# Side-chain replacements in a minibinder for a Vibrio vulnificus recombinase family protein

The target was a recombinase family protein from Vibrio vulnificus, possibly a single domain of it.

Target sequence: MKLGLIADDRDRDIQMRALCPVCDEVVVGDMTLLLSRLSPSDVVLVWRIDKLGRSLDELSKRIKDVHSAGAEVRFLHEHVSSRDLEVSQLIEVMRKLEV

Starting binder sequence: MKKKKKISEEVLFELFTKYIEKLRELKKALKENIEEFAEGYGFDLSGEGGGESEEDEETEEEKQERFKRLYRLLVKKAIKRFEEEIKELKEKQ

Backbone model:
């Protein structure tokens, strides 16, 4: 199942246009609700990386929570997945340098 | 007592996004170059030991493995540069 997560910010309309056609369900702003609906092998679609989190801590936590549910996050604008090497390693560098 | 280095979250996210976008572009270019090697050549990455014999035919699995290996090297280089930029930013403050 493909679930879209939309940040409830000034870019809501463009996120809706990008995600609604390709997702089975869309959730606005409620990460807890999104996580409660995840099953293993589901995909969370997010328009841009900064729409999943506003800080490194939030981004890392949300990715970790999605992975714990057996799912992954796919970022449409960047064309990357949360399980891709470039994403995980860049986040790890930032965590290691305690930014 | 050591001076604490600070870096703005906005700058950090911009740098992170910059590197993700750059790697996405390099990934796409690498995919195109691998296909060109299957048909001819024109790909030149200095420092790689991956000289290609003409006419050698790779299976699809071998092409995928070579792509993964080369992209892994590109990611390593980008990660190292990203780390250096963060350290430089910390030193400026």

All structures and binding outcomes here are computed predictions, with no affinity measurements behind them.

## Trial 1: L12Y

With L12Y in the binder's first helix, the modelled interface deteriorated. Leucine had rested against target V99, whereas the tyrosine variant could not be placed reliably on the target. Its bulk or its polar hydroxyl may have suited this nonpolar contact poorly.

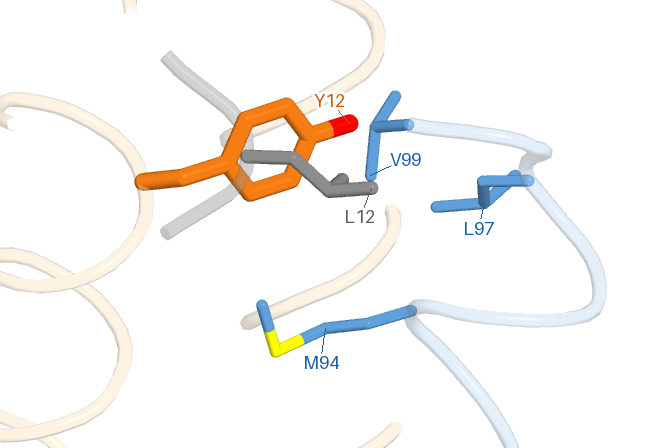
L12Y is shown with target M94, L97 and V99; in close-ups the old side chain is gray, the new one orange and the target's residues blue. Here and below, any dashes link polar atoms that lie close in one sampled model; the discussion ignores those that don't recur across predictions.

## Trial 2: L12F

L12F left predicted binding about level with the starting design and was not kept. Phenylalanine exchanged target V99 for L56 and M94, while binder F16 lost M94, so gains and losses may have cancelled. Since a ring was tolerated, the hydroxyl became the likelier problem with tyrosine.

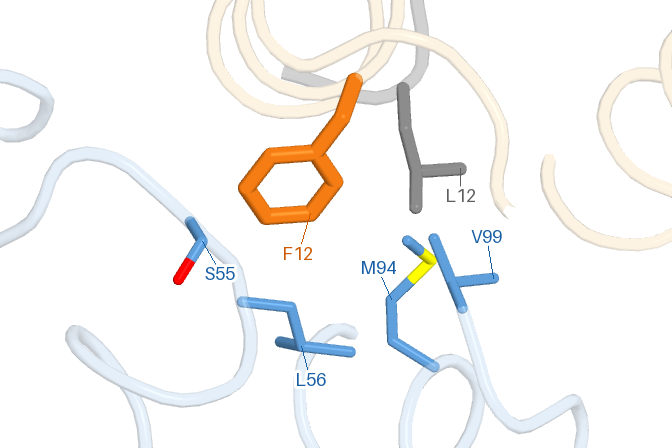
L12F is shown with target S55, L56, M94 and V99.

## Trial 3: R72K and E83I

R72K and E83I, both in the second helix, made little difference to the modelled interface and were set aside. Arginine had only grazed target L85, and lysine found no lasting partner. Isoleucine met target V93 just as glutamate had, suggesting little benefit from a more hydrophobic side chain there.

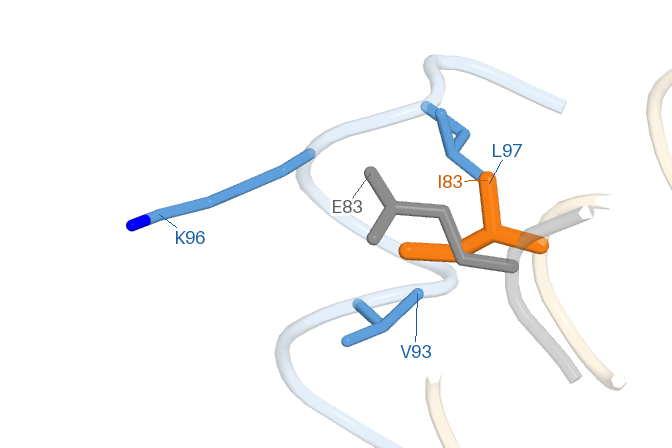
E83I is shown with target V93, K96 and L97.

## Trial 4: L12E, R24Y, K27R and F82L

The combination of L12E, R24Y, K27R and F82L was predicted to diminish binding, and no dependable binding mode emerged. Binder L12 had touched target V99, R24 had met E78 and H79, K27 had brushed E86, and F82 had covered L90, V93 and M94. A charge at the nonpolar position 12 was a plausible liability, but the replacements could not be judged separately.

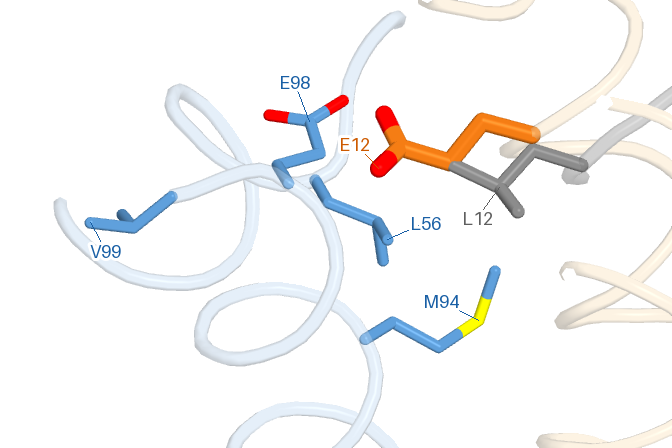
L12E is shown with target L56, M94, E98 and V99.

## Trial 5: K27Y and I86L

The modelled interaction got weaker with K27Y and I86L, and the binder's placement became uncertain. Tyrosine removed a positive charge near target E86, while leucine reshaped the side chain lying against target L97. Either could have been responsible.

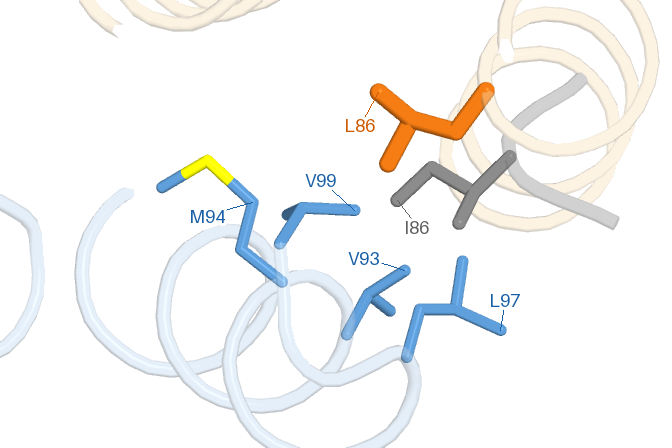
I86L is shown with target V93, M94, L97 and V99.

## Trial 6: F16Y

F16Y in the first helix made the modelled interface deteriorate. Phenylalanine had sat in a hydrophobic pocket formed by target I49, L59, L90, I91 and M94, and the variant yielded no trustworthy complex. Burying a hydroxyl among side chains poorly equipped to hydrogen bond with it was probably costly.

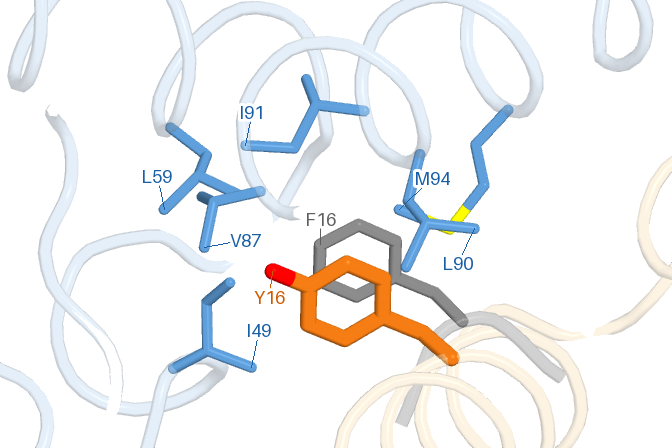
F16Y is shown with target I49, L59, V87, L90, I91 and M94.

## Trial 7: I20H

One helical turn further along, I20H was predicted to diminish binding. Isoleucine had fitted among target I49, V80, V87 and L90, with E78 and E86 alongside. The histidine variant had no well-defined position on the target, perhaps because a flat, polar ring filled this largely nonpolar site badly.

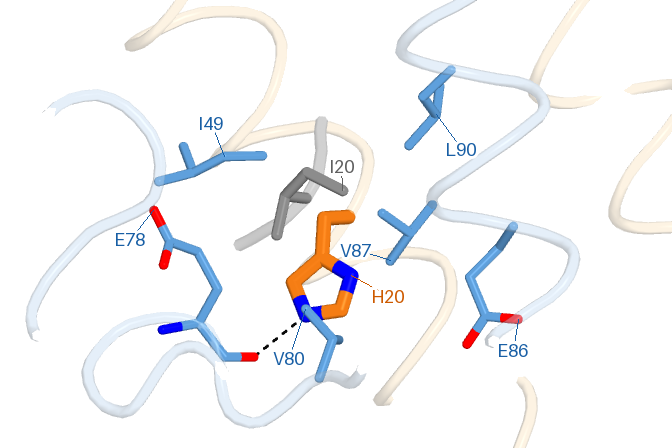
I20H is shown with target I49, E78, V80, E86, V87 and L90.

## Trial 8: I20L

With I20L the modelled interaction got stronger, and this variant became the best design so far. Leucine retained the target neighbors of isoleucine except I49. Elsewhere, binder F13 reached target L56, V75 reached Q89 and E83 reached L97, although L12 left V99. Moving the side-chain branch away from the backbone may have seated the binder better, and leucine also generally favors helices.

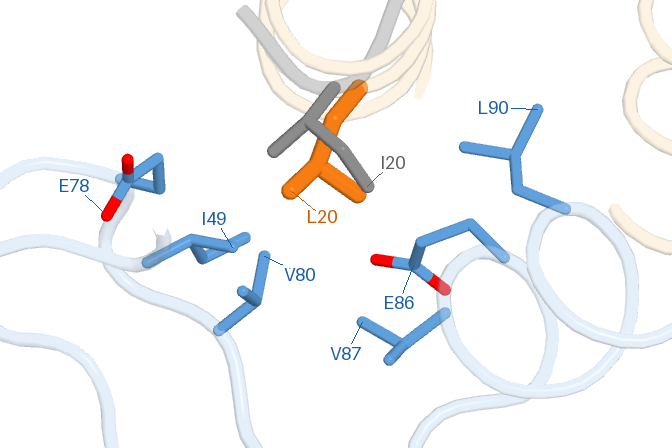
I20L is shown with target I49, E78, V80, E86, V87 and L90.

## Trial 9: L12Y

L12Y, now tested alongside L20, caused the modelled interface to deteriorate sharply. Leucine in this background touched target L56 and M94, and tyrosine kept both while adding V99. The contacts therefore did not explain the loss, though a hydroxyl in nonpolar surroundings remained a possible cause.

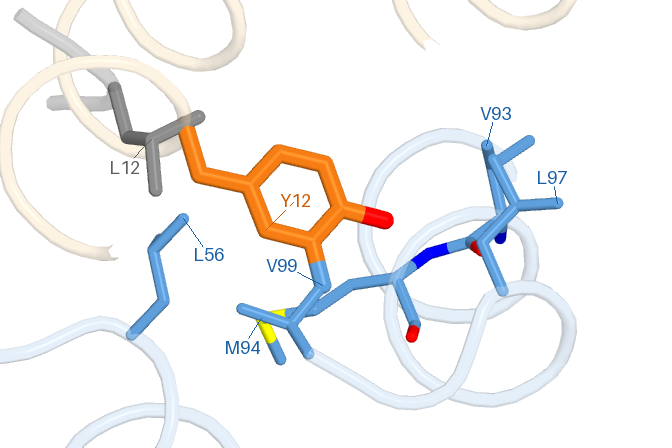
L12Y is shown with target L56, V93, M94, L97 and V99.

## Trial 10: G51E

Predicted binding was essentially unchanged by G51E, which was not adopted. Neither residue engaged the target consistently from this binder loop. Binder L20 lost its contact with target E78, without evident consequence.

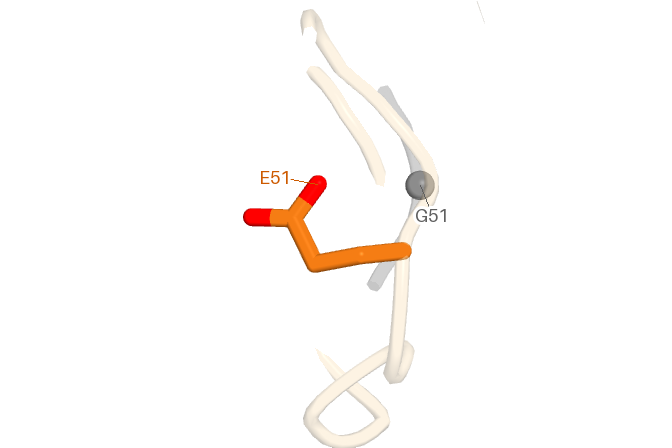
G51E is shown with the old binder laid onto the new pose and no target residue close enough to be drawn.

## Trial 11: Y71M and R72E

Together, Y71M and R72E were predicted to diminish binding greatly, leaving the arrangement of the complex unresolved. Binder Y71 had leaned on target E86 and hydrogen bonded to it, while R72 had touched L85. Methionine cannot donate that bond, making it a reasonable suspect, but its effect was not separated from the charge reversal.

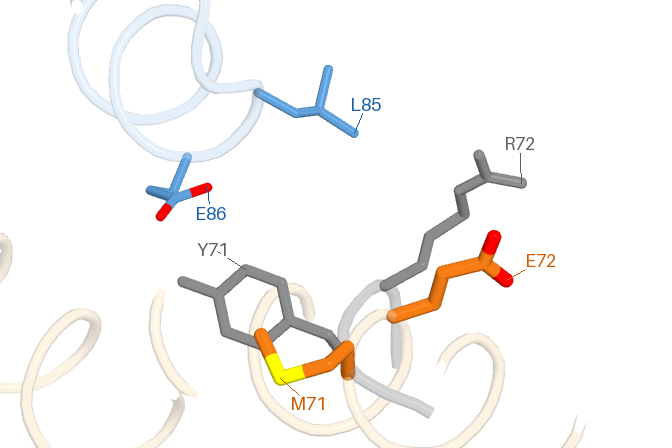
Y71M and R72E are shown with target L85 and E86.

## Trial 12: L23M

L23M in the first helix improved the modelled interface and was carried forward with L20. Leucine had contacted only target E86, whereas methionine also reached L90. Its longer, flexible side chain may have covered this hydrophobic residue more effectively, even though binder Y19 lost L90 and E83 lost L97.

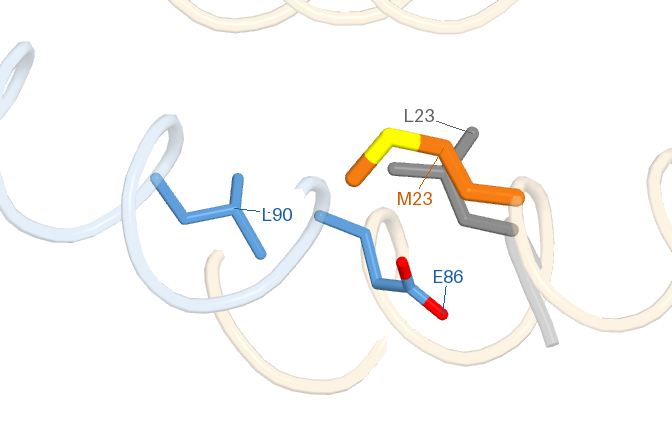
L23M is shown with target E86 and L90.

## Trial 13: L20R

The modelled interaction got much weaker with L20R. Leucine had lain against target E78, V80, E86 and L90, but the arginine variant had no reliable placement. Despite the nearby glutamates, the site apparently could not accommodate a long, charged side chain, in keeping with the histidine result.

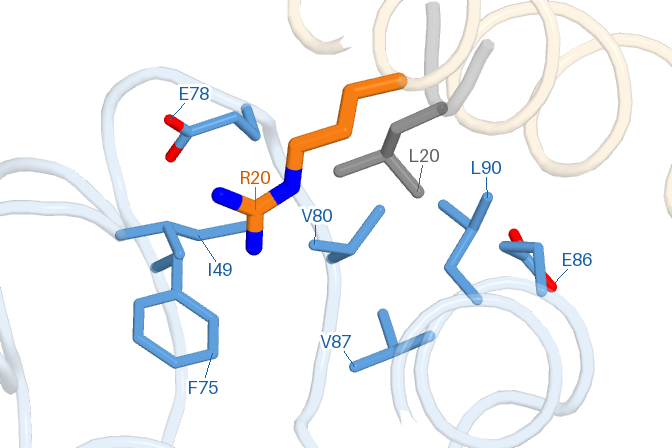
L20R is shown laid onto the earlier design's pose, with target I49, F75, E78, V80, E86, V87 and L90.

## Trial 14: M23Y and E83K

A large drop in predicted binding followed M23Y and E83K, and no convincing complex was obtained. Binder M23 had spanned target E86 and L90, and E83 had touched V93. A rigid ring may have crowded the first site, although the charge reversal at the second could also have contributed.

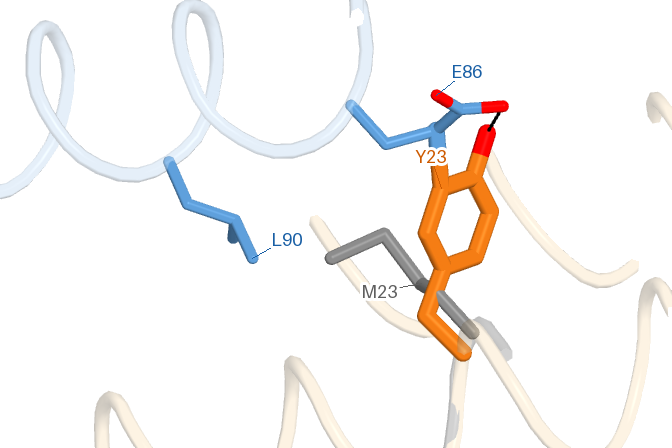
M23Y is shown with target E86 and L90.

## Trial 15: L12M

L12M was predicted to diminish binding relative to the best design so far. Leucine had touched target L56, M94 and V99, while methionine retained only M94, and binder F13 also lost L56. Hydrophobicity alone seemed insufficient here, since the broader leucine and phenylalanine side chains had both been tolerated.

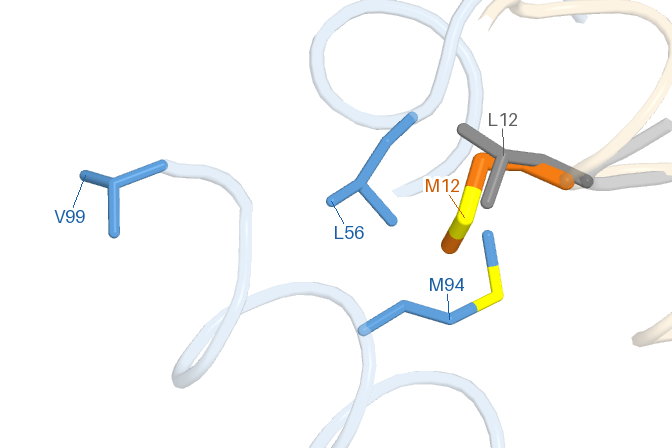
L12M is shown with target L56, M94 and V99.

## Trial 16: L20M and M23L

Swapping two binder residues through L20M and M23L made the modelled interface deteriorate markedly. M20 gained target I49 and V87 but lost E86, while L23 gave up L90, which binder Y19 regained. The swap undid the favorable replacement of trial 12, and a more flexible residue at position 20 may have added to the loss despite its new contacts.

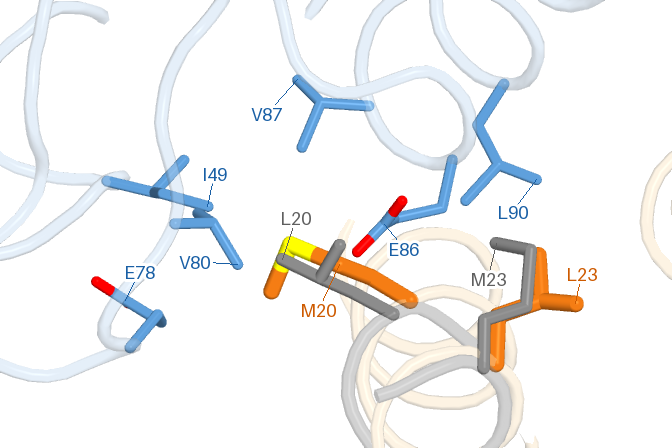
L20M and M23L are shown with target I49, E78, V80, E86, V87 and L90.

## Trial 17: E9Q

E9Q, early in the first helix, had no appreciable effect on predicted binding and was not retained. Glutamine stayed against target S55 and added a hydrogen bond to the backbone of L56. Such a peripheral bond may offer little advantage over bonding to water.

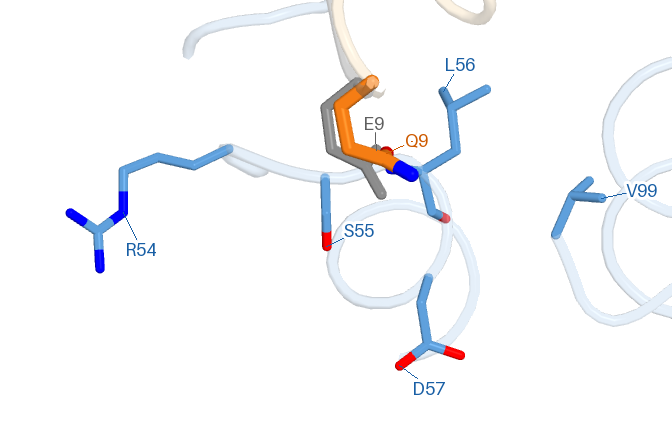
E9Q is shown with target R54, S55, L56, D57 and V99.

## Trial 18: R24Q and R72E

The pair R24Q and R72E was predicted to boost binding, and both joined the best design so far. Glutamine preserved arginine's hydrogen bond to the backbone of target E78 and its contact with V80, but lost the interactions with H79. E72 lay against target L85, which arginine had only skimmed. These contacts did not clearly account for the gain or assign it to either replacement. Tolerance of E72 did, however, point toward Y71M as the problem in trial 11.

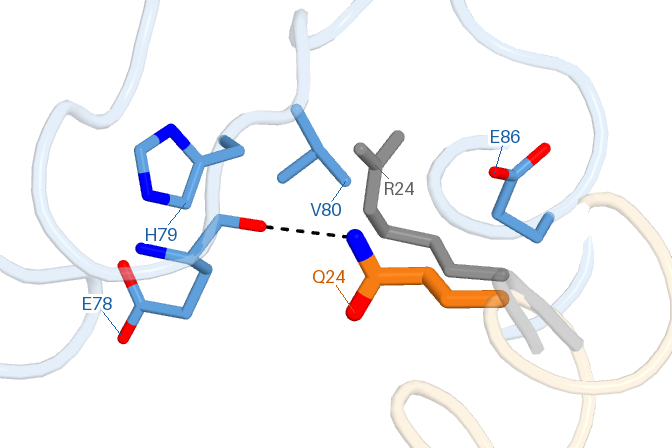
R24Q is shown with target E78, H79, V80 and E86.

## Trial 19: F16L, Q24H, I79A and F82L

With F16L, Q24H, I79A and F82L, the modelled interface improved, and the whole set was kept. L16 retained target L90 and I91 and exchanged L56 for I49 and M94. H24 met target H79, giving up V80 and the hydrogen bond to E78. A79 largely withdrew from target Q89 and L90, while L82 kept L90 and M94 but lost V93.

Elsewhere, binder L12 reached target E98, F13 reached L59 and T17 hydrogen bonded to E78, while L20 lost V80, M23 lost L90 and E83 lost V93. Smaller hydrophobic side chains may have let the helices settle differently against the target, but no replacement could be credited alone.

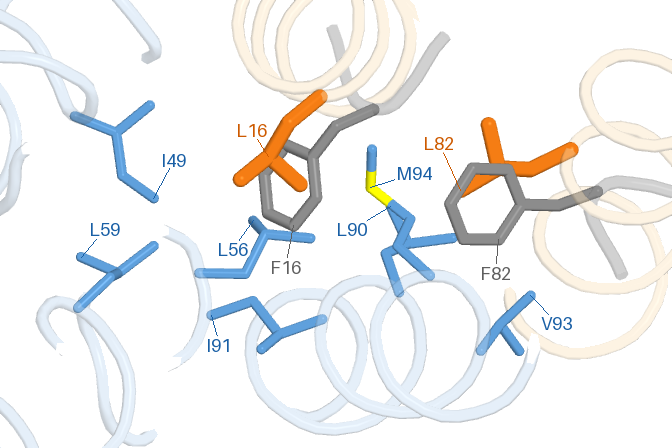
F16L and F82L are shown with target I49, L56, L59, L90, I91, V93 and M94.

## Final design

The design from trial 19 was the best overall, with a confidently modelled interface and far stronger predicted binding than the start. Its net replacements were F16L, I20L, L23M, R24H, R72E, I79A and F82L.

Final binder sequence: MKKKKKISEEVLFELLTKYLEKMHELKKALKENIEEFAEGYGFDLSGEGGGESEEDEETEEEKQERFKRLYELLVKKAAKRLEEEIKELKEKQ

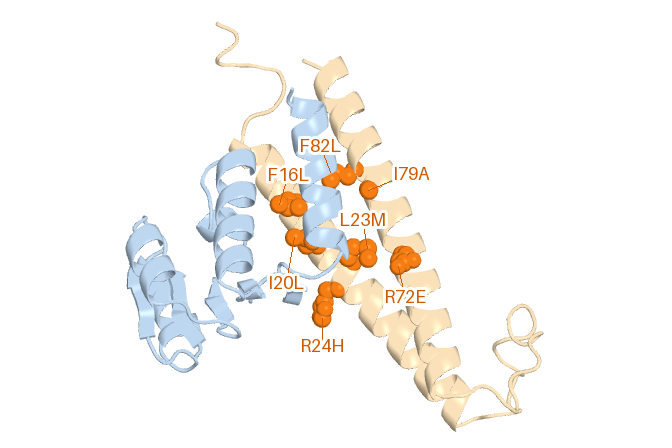
The whole final complex is shown with the target pale blue, the binder pale orange and the side chains that differ from the start as orange spheres.

## What the predictions favored for this target

The predictions favored a hydrophobic stripe on the binder's first helix, facing target I49, L56, L59, V87, L90, I91 and M94. Leucine suited binder positions 12, 16 and 20, and methionine suited position 23. Binder F13, never varied, covered target I49, D50, the G53–S55 loop, L56 and L59. From the second helix, V75, L82 and I86 extended the nonpolar coverage along the target helix from L85 to L97, with a small alanine accepted at position 79.

Polar binder residues lined the rim of the final model. Y71 hydrogen bonded to target E86 and the L85 backbone, K27 formed salt bridges with D84 and E86, and T17 and E21 bonded to E78 and H77, respectively. E9 and K90 bonded to the target backbone at L56 and L97. Variants replacing Y71 or K27 fared poorly, though always with other replacements present.

The predictions argued against tyrosine at binder positions 12 and 16, methionine at 12, and histidine or arginine at 20. Methionine at 20 and tyrosine at 23 were also suspect, on evidence from paired replacements. Overall, they favored well-fitting nonpolar side chains in the center and polar groups at the edge, and added contacts alone did not ensure stronger predicted binding.